# Tuning a minibinder against an Asp23 family protein

A lone histidine sits on a strand of the target, an Asp23 family protein from Eubacteriales. The binding site also takes in a strand with backbone groups free to pair, one face of a helix, and loops bearing tyrosine and isoleucine.

Target sequence: MSNIDTSSGNIMIEDQVIVGYVTEEVQKIEGVSRMLSSISDSFSKNILGRDSGMNGVRITRDGNNITINIHIIVYYGINIPKISYEIQGAVKQTVEEYTGLTVDAVNIGIEGIDREK

Starting minibinder, 92 residues: DEIIITIKELAEEFGGELSEEEVAEEVNKHPYKILEELKEKYGSAEFIYPSKNPKVPGFRIKVEKKSKKEKKKLKKKIIKDLVEILEEEEKQ

All structures and changes in binding described here were computed, not measured.

In the starting model, the binder's second strand paired with the target's strand, joining binder Phe47 and Tyr49 to target Ile110 and Ile108 through backbone hydrogen bonds. Binder Ser51 extended the pairing to target Val106, while binder Glu46 hydrogen-bonded to the target's histidine, His71. The binder's second helix lay across target Ile80, Pro81 and the nearby loops. Every substitution below was made in the binder.

## Trial 1: Glu36Met

With Glu36Met present, the binder's predicted hold on the target stayed about the same. The glutamate, on the second helix, had formed a salt bridge with target Arg115, whereas methionine only grazed target Tyr76 and Ile113. Elsewhere, binder Tyr32 gained a hydrogen bond to the backbone of target Tyr75, and binder Arg60 gained a salt bridge with target Glu111. These gains may have offset the loss. The starting design was retained.

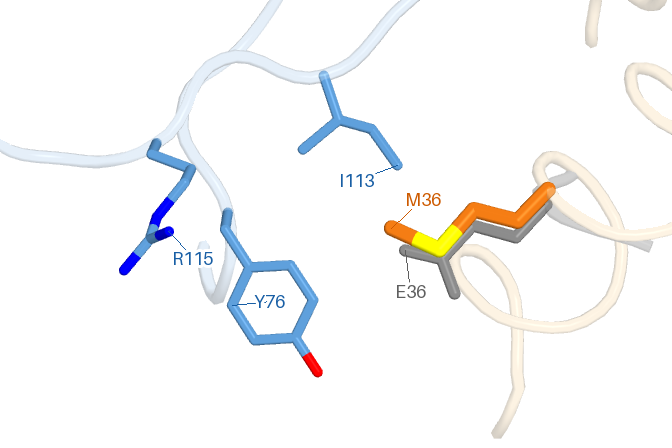
Glu36Met is shown with the old side chain in gray, the new one in orange, and target Tyr76, Ile113 and Arg115 in blue. Here and below, any dashes link polar atoms that lie close in one sampled model; the discussion ignores those that don't recur across predictions.

## Trial 2: Lys39Ile

Lys39Ile was expected to strengthen the complex with the target. The lysine, also on the second helix, had hydrogen-bonded to the backbone of target Glu111. Isoleucine scarcely reached that residue, so its own contacts did not explain the improvement. The benefit may have been indirect, since binder Glu36 now rested against target Ile113. Lys39Ile was carried forward.

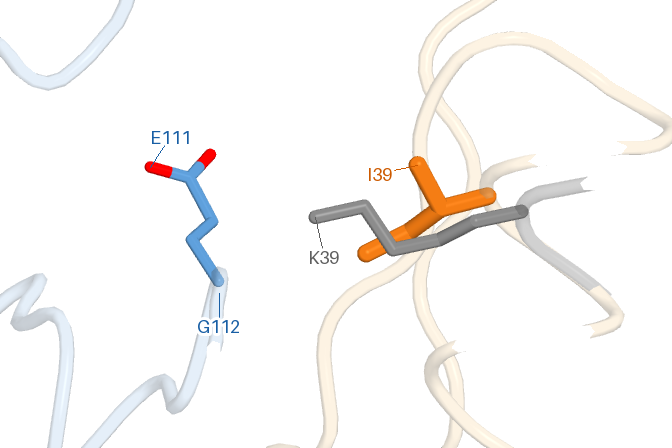
Lys39Ile is shown beside target Glu111 and Gly112.

## Trial 3: Tyr32Asn + Ser51Asp + Lys91Ala

The Tyr32Asn + Ser51Asp + Lys91Ala variant was predicted to bind far less avidly than the best design so far. On the second helix, Tyr32 had covered target Tyr76, Gly77, Ile80 and Ile113 and hydrogen-bonded to the backbone of target Gly77 and Ile78. The smaller asparagine kept only the contact with Tyr76. Aspartate preserved the serine's contacts, and position 91, on the third helix, had no lasting contact before or after.

Binder Glu36 also left target Ile113, and binder Lys62 lost a salt bridge with target Glu111. This trial alone could not divide the blame, and none of the substitutions was kept.

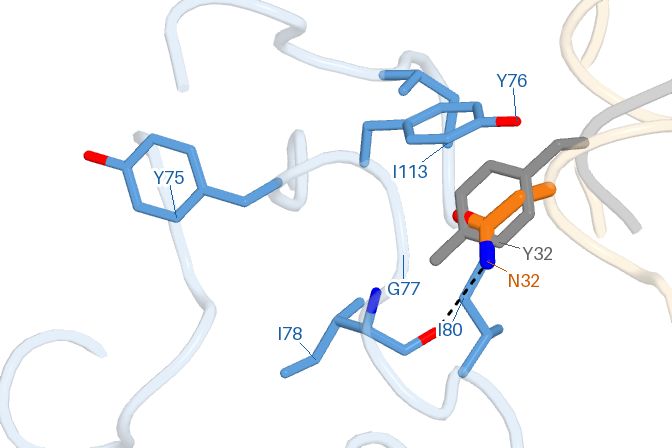
Tyr32Asn is shown with target Tyr75, Tyr76, Gly77, Ile78, Ile80 and Ile113.

## Trial 4: Ser51Asp

The modeled complex suggested that Ser51Asp alone loosened binding relative to the best design so far. In the loop after the binder's pairing strand, aspartate retained the contact with target Ala105 and the hydrogen bonds to target Val106 and Asn107, and added packing against Val106. The contacts therefore did not explain the loss. One possible cause was the cost of stripping water from a carboxylate beside uncharged residues. Serine stayed.

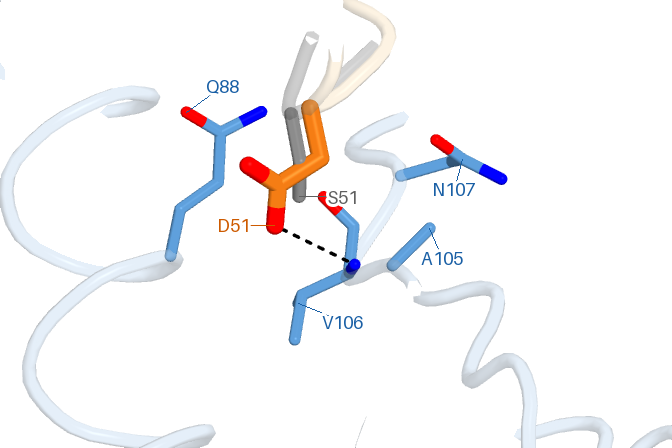
Ser51Asp is shown with target Gln88, Ala105, Val106 and Asn107.

## Trial 5: Glu46Lys + Pro50Ser

Glu46Lys + Pro50Ser was a predicted winner over the best design so far. Both positions lay on the pairing strand. Lysine gave up the hydrogen bond to target His71 and contacts with target Gly109 and Ile110, but replaced a close approach of like charges with a salt bridge to target Glu111. At position 50, proline had only brushed the target, while serine hydrogen-bonded to target Asn107.

Nearby, binder Lys52 took over from Ser51 against target Ala105, and binder Tyr32 gained a bond to the backbone of target Tyr75. Binder Ser51 lost its bond to target Asn107, and binder Tyr49 its contact with target Ile110. Both substitutions were carried forward, their separate effects unresolved.

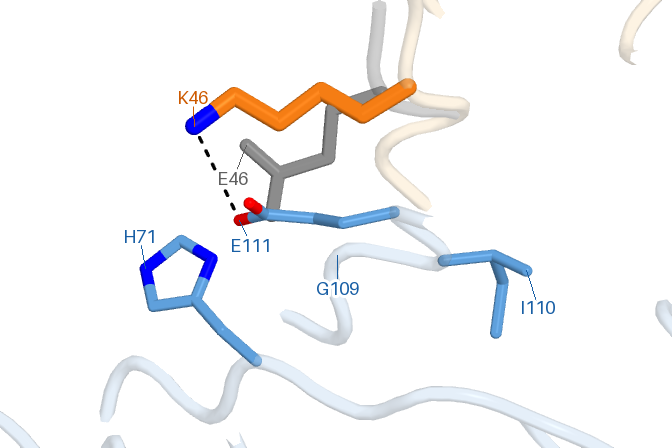
Glu46Lys is shown with target His71, Gly109, Ile110 and Glu111.

## Trial 6: Ser51Asp

Carrying Ser51Asp, the updated binder greatly underperformed the best design so far in predicted binding. Here serine had made a backbone-to-backbone hydrogen bond with target Val106, which aspartate lost. Aspartate also touched target Ala105, while binder Lys52 no longer did. The end of the strand pairing may thus have frayed, and the substitution was discarded.

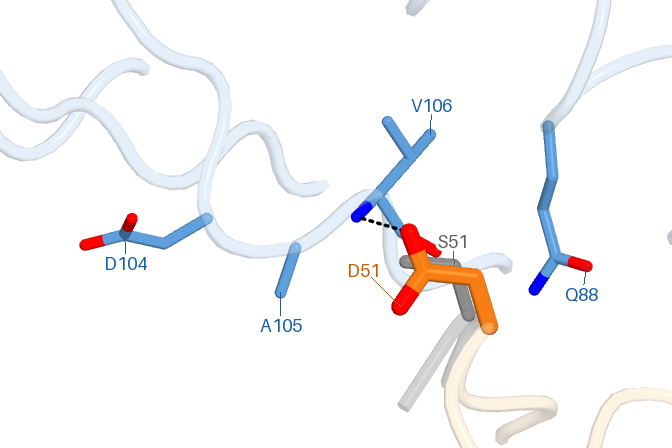
Ser51Asp is shown with target Gln88, Asp104, Ala105 and Val106.

## Trial 7: Ser50Pro

With Ser50Pro present, the binder's computed hold on the target loosened sharply. Restoring proline removed this position's hydrogen bond to target Asn107, and binder Lys52 left target Ala105. Binder Tyr49 and Ser51 regained their contacts with target Ile110 and Asn107, respectively, without making up the difference.

Proline lacks both a hydroxyl and a backbone NH, and its ring restricts the backbone, so it probably suited this strand poorly. The reversal isolated the value of Ser50, which was retained.

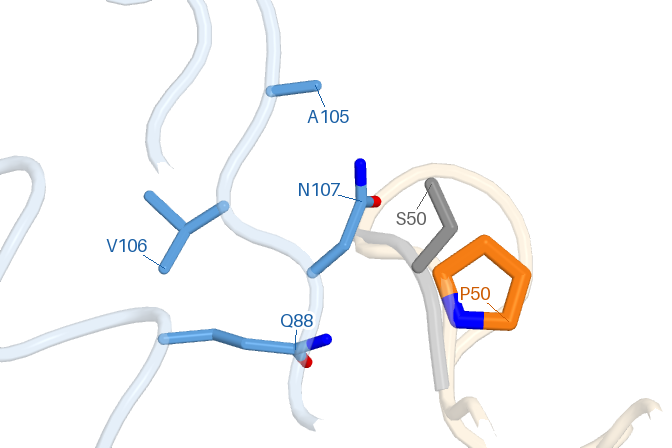
Ser50Pro is shown with target Gln88, Ala105, Val106 and Asn107.

## Trial 8: Leu35His + Tyr49Phe

Leu35His + Tyr49Phe was expected to weaken the complex greatly. Leu35, on the second helix, had rested against target Ile113, and Tyr49 against Ile80, Pro81 and Ser84 of the target's helix. The variant could not be placed reliably on the target, so its contacts were unknown. A polar ring at a hydrophobic contact, the missing tyrosine hydroxyl, or both could have been responsible. Neither substitution was kept.

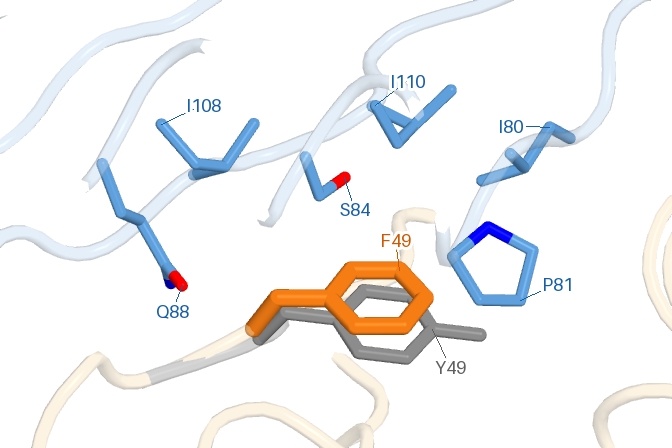
Tyr49Phe is shown with target Ile80, Pro81, Ser84, Gln88, Ile108 and Ile110.

## Trial 9: Tyr49Gly

The Tyr49Gly variant was predicted to bind far less avidly than the best design so far. Tyrosine had laid its side chain on the target's helix while its backbone bonded to target Gln88 and Ile108. With glycine, no dependable bound arrangement emerged. Removing the ring probably cost packing and made the pairing strand more flexible. Tyrosine stayed.

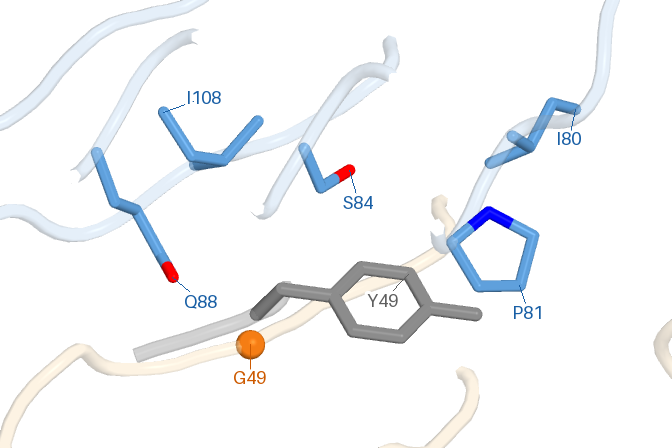
Tyr49Gly is shown with target Ile80, Pro81, Ser84, Gln88 and Ile108.

## Trial 10: Lys46Glu

The modeled complex suggested that Lys46Glu tightened binding relative to the best design so far. Glutamate surrendered the salt bridge with target Glu111 and again sat near that like charge, but it recovered the hydrogen bond to target His71 and the contact with target Gly109. These apparently mattered more than the salt bridge, implying that Pro50Ser had driven the gain in trial 5 despite the lysine. Glu46 was carried forward with Ile39 and Ser50.

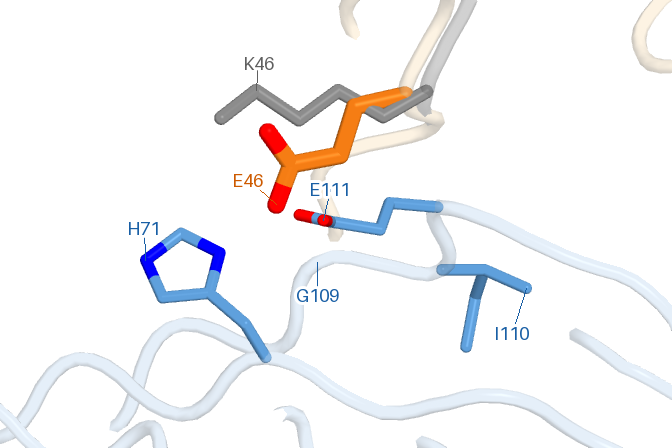
Lys46Glu is shown with target His71, Gly109, Ile110 and Glu111.

## Trial 11: Ser51Asp

Ser51Asp was a predicted loser by a wide margin against the best design so far. As in trial 6, the backbone pairing with target Val106 disappeared, along with the contact between binder Lys52 and target Ala105. The penalty arose with either charge at binder position 46, which pointed to a local problem in the loop. Serine was retained.

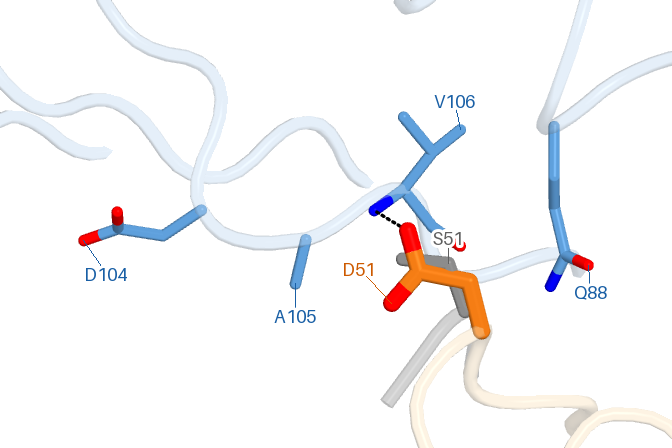
Ser51Asp is shown beside target Gln88, Asp104, Ala105 and Val106.

## Trial 12: Pro31Gly + Tyr32Asn + Phe47Met

The binder carrying Pro31Gly + Tyr32Asn + Phe47Met outperformed the best design so far in predicted binding. On the second helix, glycine gave up most of proline's contact with target Ile80. Asparagine lost tyrosine's broad packing and its bond to target Tyr75, but kept the hydrogen bonds to the backbone of target Gly77 and Ile78. On the strand, methionine preserved the backbone pairing with target Ile110 while shifting its packing from that residue to target Ile80.

New contacts joined binder Leu35, Glu36 and Tyr49 to target Gly112, Tyr76 and Ile110, respectively. Smaller or more flexible side chains may have let these neighbors settle closer. Asn32 had lacked its hydrogen bonds in trial 3, so its behavior appeared to depend on context. All three substitutions were carried forward, with none individually credited.

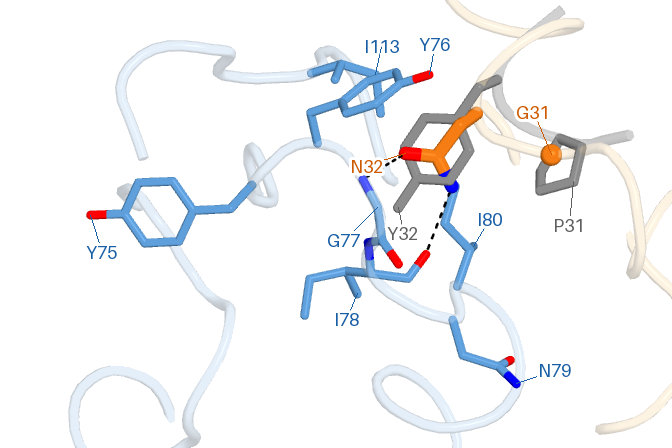
Tyr32Asn and Pro31Gly are shown with target residues Tyr75 through Ile80 and Ile113.

## Trial 13: Tyr49Pro + Lys52Pro

With Tyr49Pro + Lys52Pro present, the binder's predicted hold became far looser. Tyr49 had engaged both the helix and the strand of the target, and Lys52, in the binder's loop, had leaned on target Ala105. The variant yielded no trustworthy placement. Proline at 49 plausibly disrupted both packing and backbone pairing, although its effect could not be separated from that of the other proline. Both were discarded.

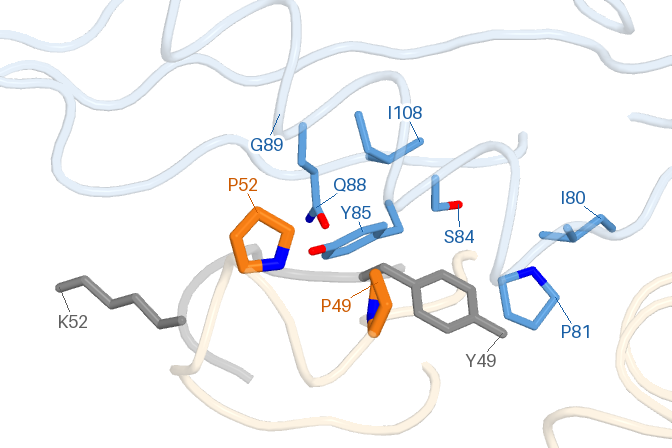
Tyr49Pro and Lys52Pro are shown with target Ile80, Pro81, Ser84, Tyr85, Gln88, Gly89 and Ile108.

## Trial 14: Glu46Lys + Ser51Arg

Glu46Lys + Ser51Arg was expected to weaken the complex severely. Lysine again traded the bond to target His71 for a salt bridge with target Glu111, an exchange that trial 10 had disfavored. Arginine touched target Ala105 but lost serine's hydrogen bonds to target Val106 and brought a positive charge near target Lys92. Binder Ser50 and Lys52 also lost their partners, suggesting that the loop accommodated the long side chain poorly. Neither substitution was kept.

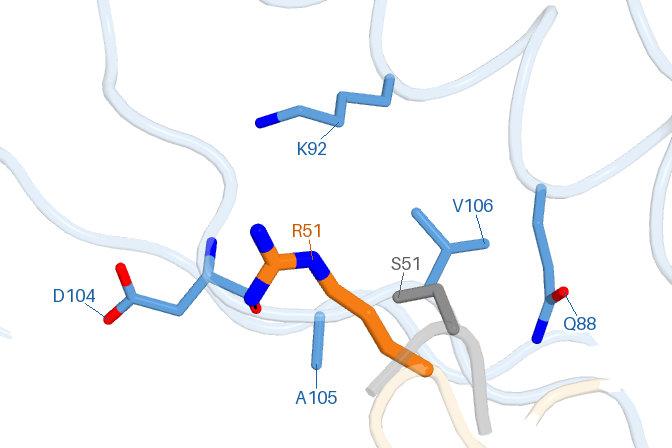
Ser51Arg is shown with target Gln88, Lys92, Asp104, Ala105 and Val106.

## Trial 15: Glu46Ile + Tyr49Asn

The Glu46Ile + Tyr49Asn variant was predicted to bind much less avidly than the best design so far. Isoleucine still touched target Gly109 and Glu111 but could not hydrogen-bond to target His71. Asparagine kept the backbone bonds of position 49 and added a hydrogen bond to target Ser84, yet lost the packing against target Ile80, Pro81 and Ile110.

Binder Leu35 and Pro54 also parted from target Gly112 and Tyr85, respectively. The new polar contact apparently could not repay these combined losses, and the pair was discarded.

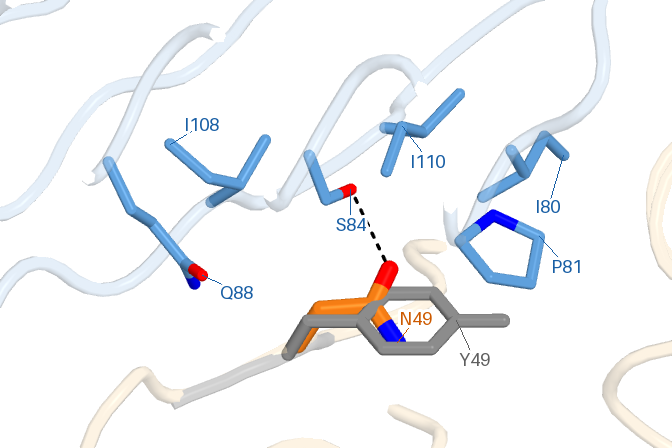
Tyr49Asn is shown with target Ile80, Pro81, Ser84, Gln88, Ile108 and Ile110.

## Trial 16: Asn32Thr + Leu35Asp + Pro54Ala

Modeling suggested that Asn32Thr + Leu35Asp + Pro54Ala greatly loosened binding relative to the best design so far. Asn32 had bonded to the target's loop backbone, Leu35 had nestled against target Ile110, Gly112 and Ile113, and loop residue Pro54 had met target Tyr85. The variant's position on the target was uncertain. A charge among isoleucines was a plausible cause, consistent with trial 8, but position 35 was never changed alone. None of the three was kept.

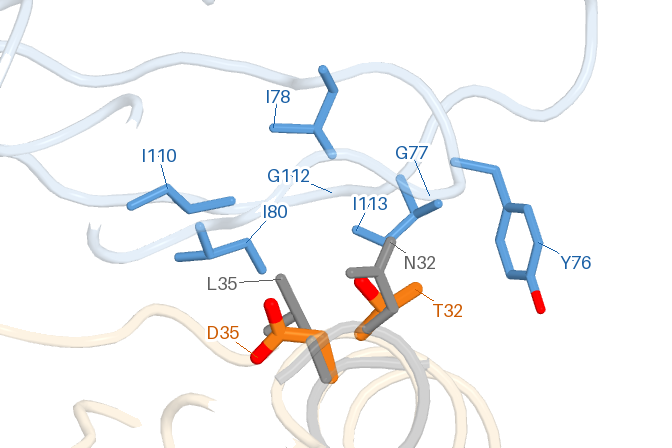
Asn32Thr and Leu35Asp are shown with the variant laid onto the earlier design's pose, near target Tyr76, Gly77, Ile78, Ile80, Ile110, Gly112 and Ile113.

## Trial 17: Glu46Asp + Tyr49Leu

Glu46Asp + Tyr49Leu was predicted to lose heavily to the best design so far. The shorter aspartate lost the bond to target His71 while remaining near the like charge of target Glu111. Leucine kept the backbone bonds and the contact with target Ser84, but no longer reached target Ile80, Pro81 or Ile110. Binder Pro54 also left target Tyr85. Preserving charge or hydrophobicity seemed insufficient without the original reach, and the pair was discarded.

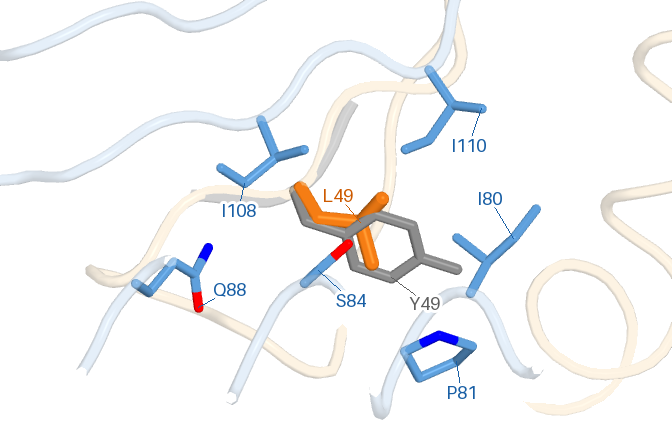
Tyr49Leu is shown with target Ile80, Pro81, Ser84, Gln88, Ile108 and Ile110.

## What the target wants from a binder

The best design overall came from trial 12 and carried Pro31Gly + Tyr32Asn + Lys39Ile + Phe47Met + Pro50Ser. It was predicted to bind far better than the starting design, and its interface was modeled with confidence.

Final sequence: DEIIITIKELAEEFGGELSEEEVAEEVNKHGNKILEELIEKYGSAEMIYSSKNPKVPGFRIKVEKKSKKEKKKLKKKIIKDLVEILEEEEKQ

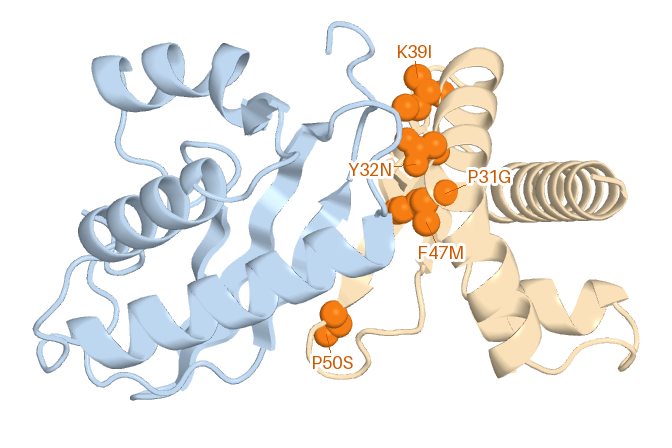
The whole final complex is shown with the target in pale blue, the binder in pale orange, and the side chains that differ from the start as orange spheres.

The predictions favored a binder whose positions 47, 49 and 51 paired with the backbone of target Ile110, Ile108 and Val106. Along that stretch, they preferred glutamate at 46 to reach target His71, tyrosine at 49 to cover the target's helix, serine at 50 to bond with target Asn107, and a small, uncharged serine at 51.

On the binder's helix, they favored isoleucine over lysine at 39 and were consistent with a hydrophobic leucine at 35 facing target Ile110 and Ile113. Binder Gly31, Asn32 and Met47 were favored as a set, with asparagine bonding to the target's loop backbone and methionine lying against target Ile80.

Single substitutions argued against lysine at binder position 46, glycine at 49, proline at 50 and aspartate at 51. Combined substitutions, with less certain attribution, argued against polar residues at 35, shorter side chains at 46, arginine at 51 and every other replacement tried for Tyr49.